# Antibody replacements against a winged helix-turn-helix protein

The target is a winged helix-turn-helix domain-containing protein from Candidatus Bathyarchaeota, possibly just one domain of it. Its binding site is mostly helical and mixes hydrophobic, polar and charged side chains.

Target sequence: MSITYTLMHMSVEEYAKEKLWPILVETVHAIVMYPHHKAYTREVILNEKPDITPAELAMRLKITLGEALVIMHELTEEKRVES

Starting antibody Fv: VH: QVQLVQSGAEVKKPGSSVKVSCKTSGGEFEFYLINWVRQAPGQGPEWMGRVLLFNDLINYAQKFQGRITITADKSTSTAYMELSSLTSEDTAIYYCARLDLSQKPKSKEYWGQGTLVTVSS VL: QSVLTQPPSASGTPGQRVTISCSGSSSNIGRSGVNWYQHLPGTAPKLLMSSNNRRPSGVPARFSGSKSGTSASLAISGLRSEDEADYYCASSDSSLNGWVFGGGTKLTVL

This is the structural model for those sequences.
């Protein structure tokens, strides 16, 4: 059974379970302030507290946990590629 | 070229207040993090505080808590730092510094030329 | 008295490698990133390095930074006469709830 066939025939409930991360990323990227929240996290917050958790980031920026998770994942990947 | 234009030098008496302005350019002032740093003669720099309008961030260094006020005006792209109850120990060059929080991978930081504040009796 | 400790001076000849040290504590360098600033006489200060080793656009690759424990280091390879300046380290301090600086290192290029 191909993964493409499964995705095309999934219910809304199955979609939420199987596609949660890509859907979250797409949703977060549509947030108008996301680029500025990410830049502030990269340039300021991670410099001051590199061990900040996504929950703490969300509280500090007054954003959702989902946006914080996407931001921190992307910045971790950017750092890994740069090194 | 990005310029930060600070207000001119001031001579103040002990017990008075000073308000230093920092005017900048660009269309995204609410996304500029403005830090205030001073340097007294013969000493290293001292961070005083910062403002970032887009998320209502204002932080003050513990040392200045209670006598510093930092504000910003988006309509004129100008940040202000006011320091009250001045003593001779407040004689220093006061700098504003701007960090652009843009979509670009590496943000740039720009500094004003400094404002000399002299506190003498 | 600066919270972070730097040697007051350093020197080198053109083409050499020089390092500038910065010593702090567990409340600053030990848990937070380190910035480096270059201050040329008669000009505004310039951010040279952030988050220990991130170079802003326009900063030559011969500048590098590192940290270990509660100490940090700025290295300048291929030393040039235009590198003669004051250099400051800075870090966020959790006990003072803000940024702290070193007293500066005057670099002389012989």
């Amino acid at each position: 059974m191909s993964i493409t066939y499964t995705l095309m025939h999934m219910s809304v409930e199955e979609y939420a379970k199987e596609k949660l991360w890509p859907i979250l990323v797409e949703t977060v990227h549509a947030i108008v302030m996301y680029p500025h929240h990410k830049a502030y996290t990269r340039e300021v917050i991670l410099n001051e507290k590199p061990d900040i958790t996504p929950a703490e980031l969300a509280m500090r920026l007054k954003i959702t946990l989902g946006e914080a998770l996407v931001i921190m994942h992307e910045l971790t990947e950017e750092k890994r590629v740069e090194s | 070229q990005v310029q930060l234009v600070q207000s001119g030098a001031e001579v103040k008496k002990p017990g008075s207040s000073v308000k230093v302005s920092c005017k900048t350019s660009g269309g995204e002032f609410e996304f500029y993090l403005i830090n205030w740093v001073r340097q007294a003669p013969g000493q290293g720099p001292e961070w005083m505080g910062r403002v970032l309008l887009f998320n209502d961030l204002i932080n003050y260094a513990q040392k200045f808590q209670g006598r510093i006020t930092i504000t910003a005006d988006k309509s004129t792209s100008t940040a202000y730092m006011e320091l009250s109850s001045l003593t001779s120990e407040d004689t220093a060059i006061y700098y504003c510094a701007r960090l652009d929080l843009s979509q670009k991978p590496k943000s740039k930081e720009y500094w004003g030329q400094g404002t000399l504040v002299t506190v003498s009796s | 008295q600066s919270v972070l400790t730097q040697p007051p001076s350093a020197s080198g000849t053109p083409g050499q490698r020089v390092t500038i040290s910065c010593s702090g504590s567990s409340s600053n360098i030990g848990r937070s990133g380190v910035n480096w600033y270059q201050h040329l006489p008669g000009t505004a200060p310039k951010l040279l390095m952030s988050s220990n080793n991130r170079r802003p656009s326009g900063v030559p690759a011969r500048f590098s930074g590192s940290k270990s424990g509660t100490s940090a280091s700025l290295a300048i390879s291929g030393l040039r006469s235009e590198d003669e300046a004051d250099y400051y380290c800075a870090s966020s301090d959790s006990s003072l709830n803000g940024w702290v600086f070193g007293g500066g290192t005057k670099l002389t290029v012989l």

Numbering runs sequentially along each chain, and residues not marked heavy or light belong to the target. All structures and outcomes are computed predictions, not measurements.

Initially, the heavy chain covers the region around M33, H36 and Y40, while the light chain meets N47 and E48. Each design is compared with the parent sequence, the best so far.

## Heavy L52F

What does an aromatic ring do in CDR-H2?

Prediction: It ranks worse. Phenylalanine lies against Y40 as leucine did, but heavy F54 loses H36, while heavy N55 gains hydrogen bonds to L61 and K62. The larger ring may displace its neighbours.

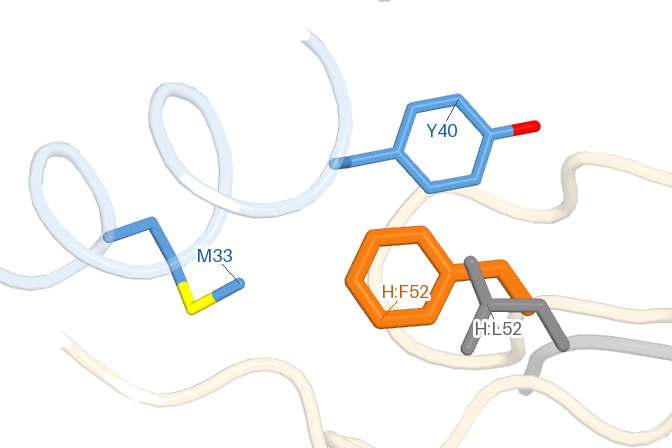
Heavy L52F near M33 and Y40, with the old side chain gray, the new one orange and target residues blue. The close-ups each come from a single predicted structure, whose polar contacts are dashed; the description keeps to bonds found in a majority of the models.

## Heavy S102D

How does an acid fare in CDR-H3?

Prediction: The design ranks better and becomes the parent sequence. Serine only grazes A39; aspartate also brushes P35 and R42. Attraction to the positive R42 may help, although no salt bridge appears.

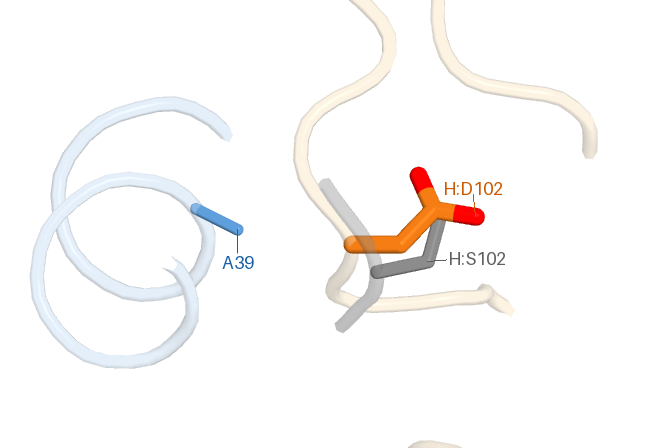
Heavy S102D beside A39.

## Heavy L52R/S107D

What follows from adding two charges?

Prediction: The pair ranks far worse, with no reliable placement on the target. In the parent sequence, heavy L52 contacts Y40 and heavy S107 hydrogen-bonds to E43. Charging a hydrophobic contact or confronting E43 with another acid could each be costly.

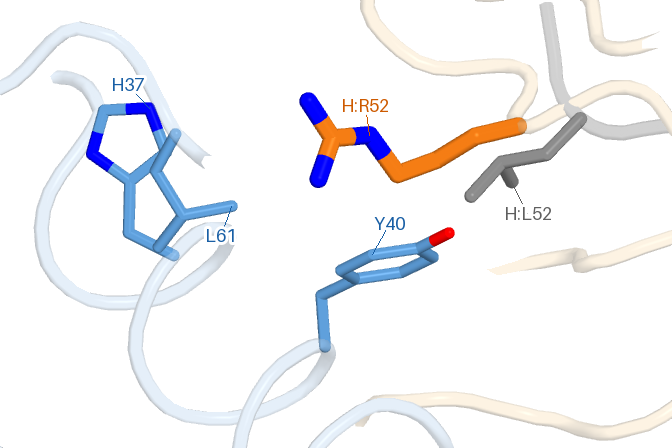
Heavy L52R with H37, Y40 and L61.

## Heavy F54Y / light S92T

What do an extra hydroxyl and methyl do?

Prediction: This ranks far worse. Heavy F54 contacts M33, H37 and Y40, whereas tyrosine keeps only M33. Light T92 still meets E48, but light W99 stops resting against it. Either replacement could be responsible.

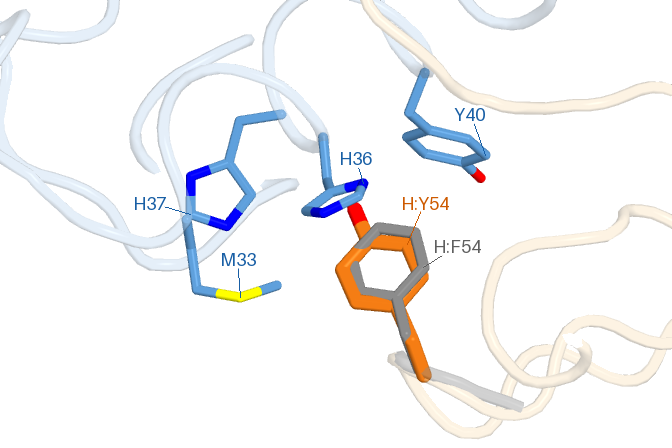
Heavy F54Y with M33, H36, H37 and Y40.

## Heavy F31L/P105K

How do leucine and lysine compare here?

Prediction: They rank worse. Heavy L31 preserves the M33 and H36 contacts, while heavy K105 loses proline's faint touch on R42. Contacts around Y40 rearrange and heavy L101 loses its backbone hydrogen bond to H36, suggesting shifted loops.

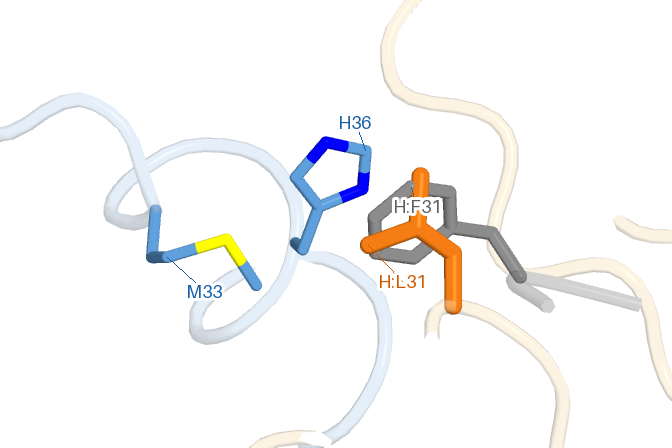
Heavy F31L beside M33 and H36.

## Heavy L52I/P105Y

What comes of pairing isoleucine with tyrosine?

Prediction: The result ranks worse. Heavy I52 retains Y40, and heavy position 105 trades a faint R42 contact for a faint E43 one. Heavy L33 gains Y40 and V44, but heavy L57 leaves Y40 and heavy S107 loses its E43 hydrogen bond.

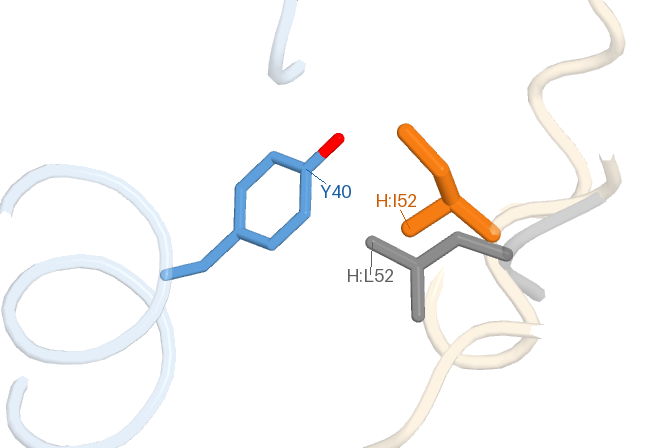
Heavy L52I beside Y40, with the old binder laid onto the new pose.

## Heavy N55L / light S92W

What happens when two polar residues turn hydrophobic?

Prediction: This design ranks better and is carried forward. Asparagine hardly reaches Y40, but heavy L55 nestles against Y40 and L61, plausibly burying more nonpolar surface. Light W92 keeps serine's E48 contact. The gain comes despite losing the hydrogen bond from heavy S107 to E43.

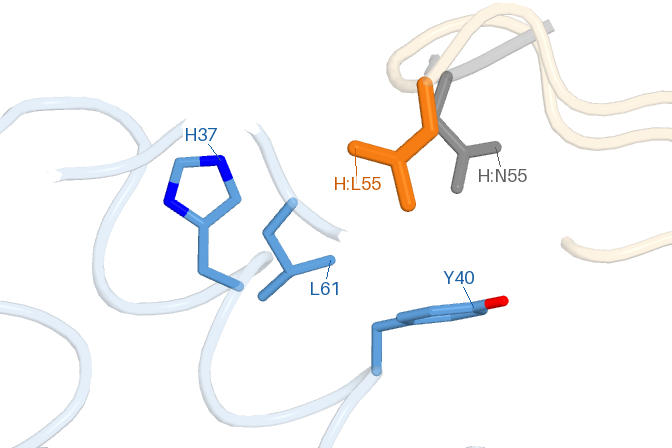
Heavy N55L with H37, Y40 and L61.

## Heavy R50P / light S32N

How does the design respond to new partners for E48?

Prediction: It ranks far worse. Proline removes the heavy R50 salt bridge to E48, and asparagine loses the light S32 hydrogen bond to its backbone. Light G33 and N35 also release N47. New CDR-H3 contacts apparently cannot compensate.

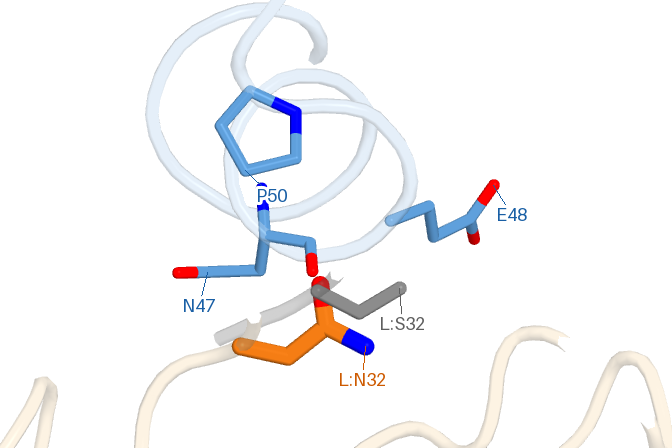
Light S32N with N47, E48 and P50.

## Heavy K104S / light P56A

What do serine and alanine change?

Prediction: The pair ranks better, giving a new parent sequence. Heavy position 104 keeps its backbone hydrogen bond to R42, and light position 56 has no lasting contact either way. Heavy L99 and S107 now engage E43, and the heavy D102 backbone bonds to R42. Removing positive charge near R42 may help CDR-H3 settle, though neither replacement is isolated.

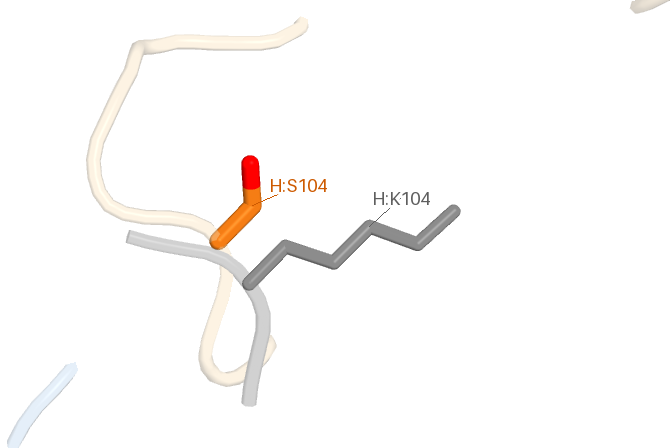
Heavy K104S, with no target residue close enough to draw.

## Heavy F54L/K106W

What if CDR-H2 loses a ring and CDR-H3 gains one?

Prediction: The combination ranks far worse. Heavy L54 keeps H36 but loses phenylalanine's H37 contact, perhaps for lack of a broad, flat face. Tryptophan, like lysine, only skims E43, and light S51 loses a hydrogen bond to N47.

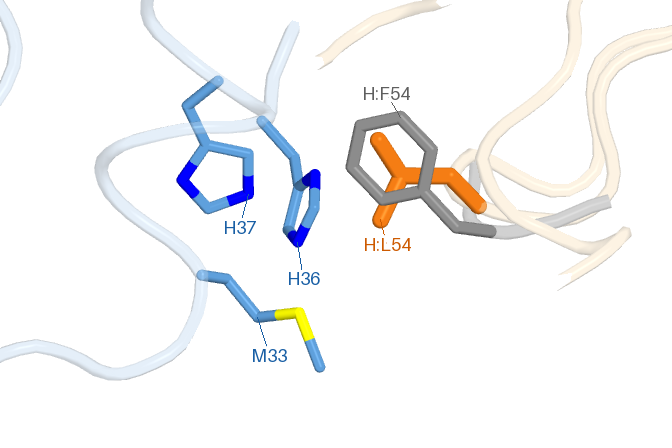
Heavy F54L with M33, H36 and H37.

## Heavy L55I / light S50W

How do an isomer and a framework tryptophan fare?

Prediction: Together they rank far worse. Heavy I55 retains Y40 and L61. Light position 50 moves from grazing N47 to pressing on E43, while heavy L99, D102 and Q103 lose contacts. Tryptophan may crowd CDR-H3.

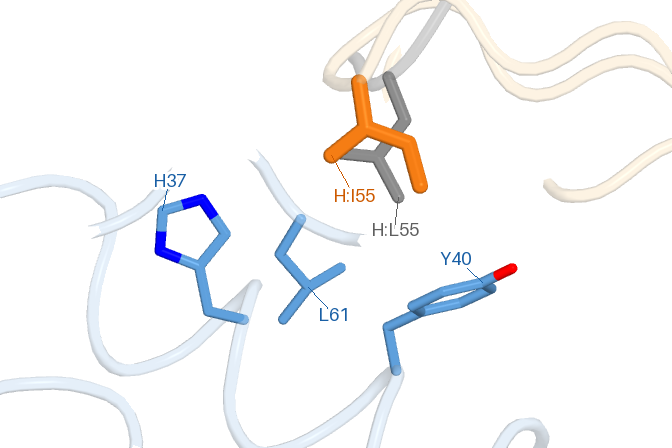
Heavy L55I with H37, Y40 and L61.

## Heavy L99S / light R31P

What is the effect of two smaller residues?

Prediction: This one ranks worse. Serine gives up leucine's contact with E43. Proline remains marginal to E48 and P50, like arginine, but neighbouring light S32 no longer rests against E48. Either loss could matter.

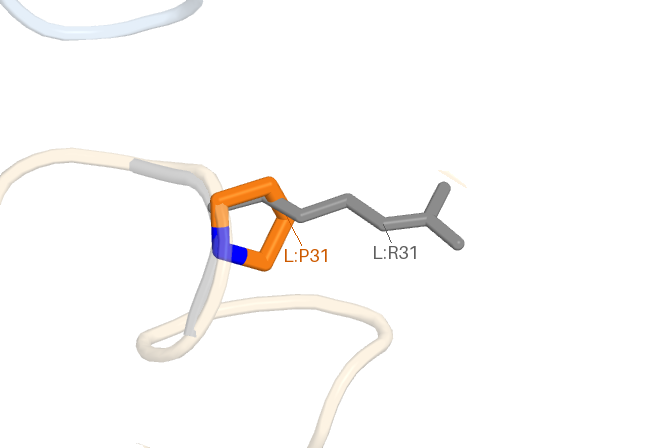
Light R31P, with no target residue close enough to draw.

## Heavy Q103S / light R31K

What about a shorter polar residue and a different base?

Prediction: The design ranks about the same, so the parent sequence stays. Glutamine's P35 contact gives way to light touches on P35 and R42, while lysine skims E48 and P50 as arginine does. Both positions seem tolerant of these replacements.

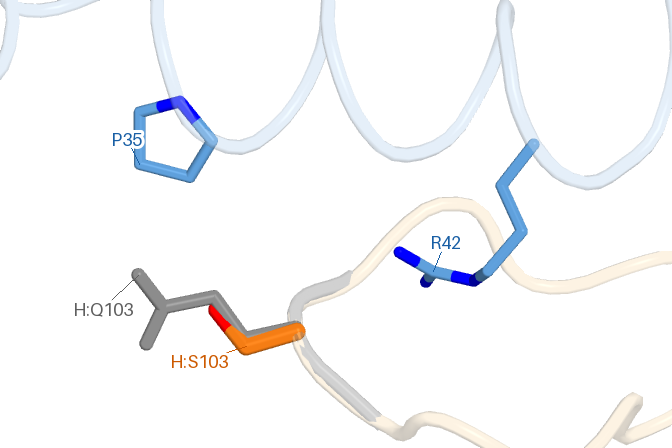
Heavy Q103S beside P35 and R42.

## Heavy L55N/D102S

What happens when two starting residues return?

Prediction: The reversal ranks far worse. Heavy N55 loses L61 and scarcely meets Y40. Heavy positions 102 and 104 lose their backbone hydrogen bonds to R42, and heavy L101 its bond to H36. Both loops appear less well seated.

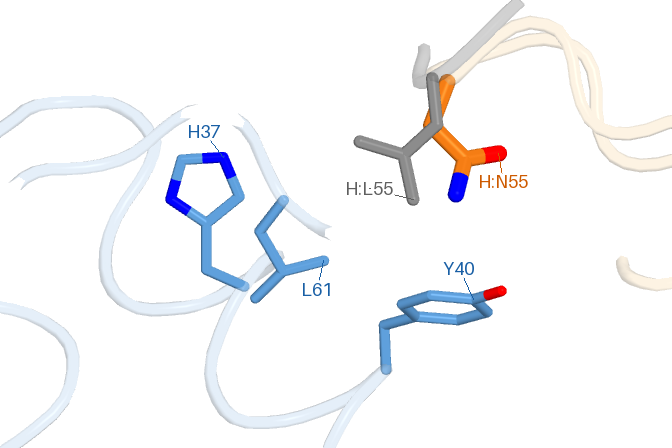
Heavy L55N with H37, Y40 and L61.

## Heavy F54Y / light S32L

How does tyrosine fare alongside a CDR-L1 leucine?

Prediction: This pairing ranks far worse. Heavy position 54 trades H36 for M33 and keeps H37. Light L32 contacts E48 and P50 but lacks serine's hydroxyl for bonding to the E48 backbone. Light G33, N35 and S51 lose hydrogen bonds to N47.

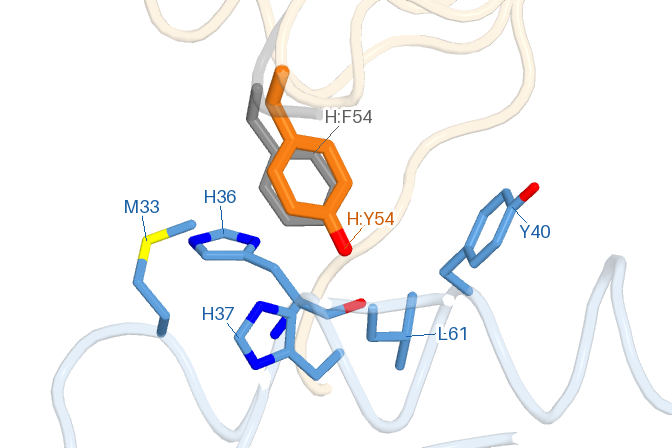
Heavy F54Y with M33, H36, H37, Y40 and L61.

## Heavy F54L/L55A

What does trimming adjacent CDR-H2 residues do?

Prediction: It ranks far worse. Heavy position 54 loses H37, heavy position 55 loses L61, and heavy L57 leaves Y40. The smaller side chains probably underfill this patch.

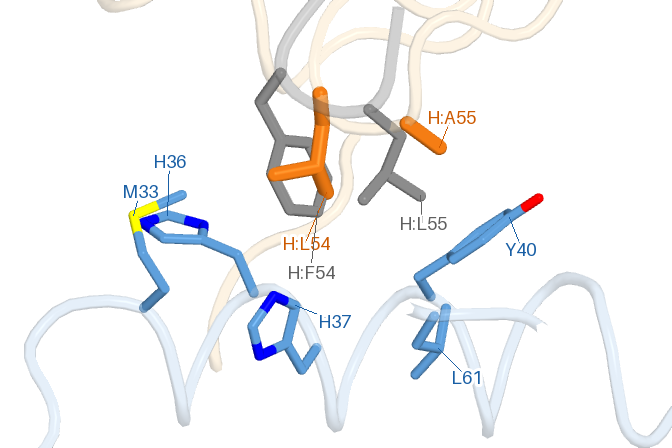
Heavy F54L/L55A with M33, H36, H37, Y40 and L61.

## Heavy L55N / light W92A

How do asparagine and alanine compare with the current pair?

Prediction: They rank worse. Heavy N55 again loses L61 and most contact with Y40, while light A92 still meets E48. This fits a role for heavy L55, without separating it from tryptophan's contribution.

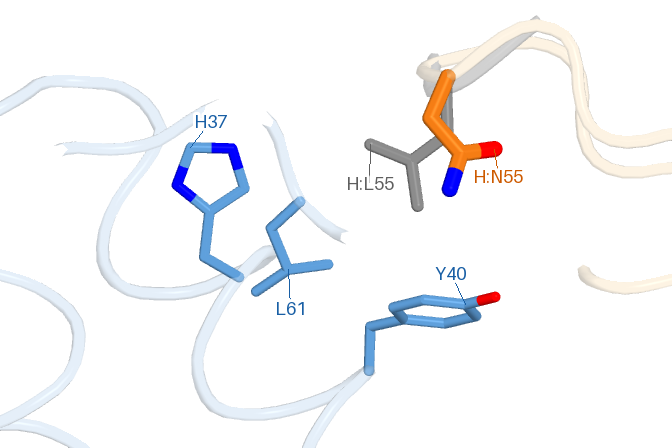
Heavy L55N with H37, Y40 and L61.

## Heavy L99F

What does a ring do beside E43?

Prediction: Alone, it ranks far worse. Phenylalanine keeps leucine's E43 contact, but heavy D102 loses its backbone hydrogen bond to R42. Extra bulk may distort CDR-H3, though the contacts hardly explain so large a drop.

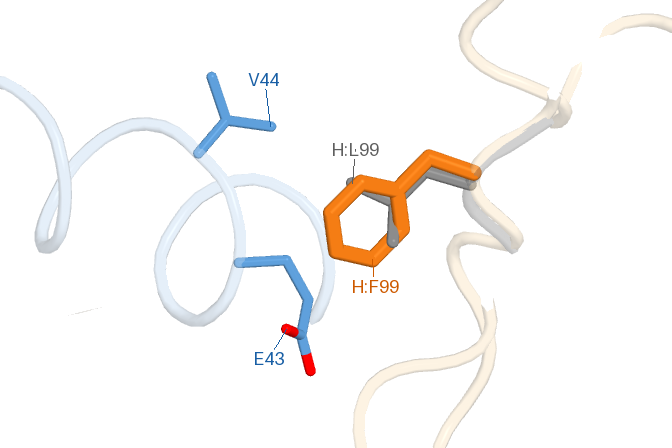
Heavy L99F beside E43 and V44.

## What the predictions favor

The best design carries heavy N55L/S102D/K104S and light P56A/S92W. It ranks far better than the start, with a confidently predicted interface.

Final sequence: VH: QVQLVQSGAEVKKPGSSVKVSCKTSGGEFEFYLINWVRQAPGQGPEWMGRVLLFLDLINYAQKFQGRITITADKSTSTAYMELSSLTSEDTAIYYCARLDLDQSPKSKEYWGQGTLVTVSS VL: QSVLTQPPSASGTPGQRVTISCSGSSSNIGRSGVNWYQHLPGTAPKLLMSSNNRRASGVPARFSGSKSGTSASLAISGLRSEDEADYYCASWDSSLNGWVFGGGTKLTVL

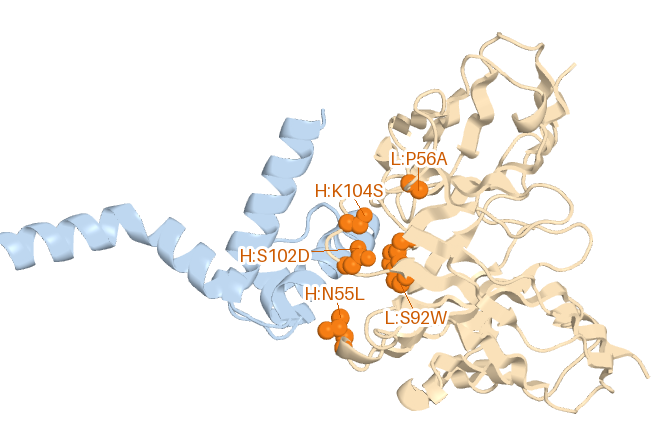
The final complex, with the target pale blue, the binder pale orange and side chains that differ from the start as orange spheres.

Around M33, H36, H37, Y40 and L61, the predictions favor closely fitted hydrophobic residues: phenylalanine at heavy 31 and 54, and leucine at heavy 52, 55 and 57. Along A39, R42 and E43, they favor leucine at heavy 99 and 101, aspartate at heavy 102 and serine at heavy 104 and 107, with backbone hydrogen bonds to H36 and R42.

At N47 and E48, the favored design keeps the heavy R50 salt bridge and hydrogen bonds from light S32, G33, N35, S51 and W99, with light W92 against E48.

The clearest replacements to avoid are phenylalanines at heavy 52 and 99, each unfavorable alone. Paired replacements also caution against changing heavy F54 or light S32, adding charge at heavy 52 or 107, and putting bulk at light 50.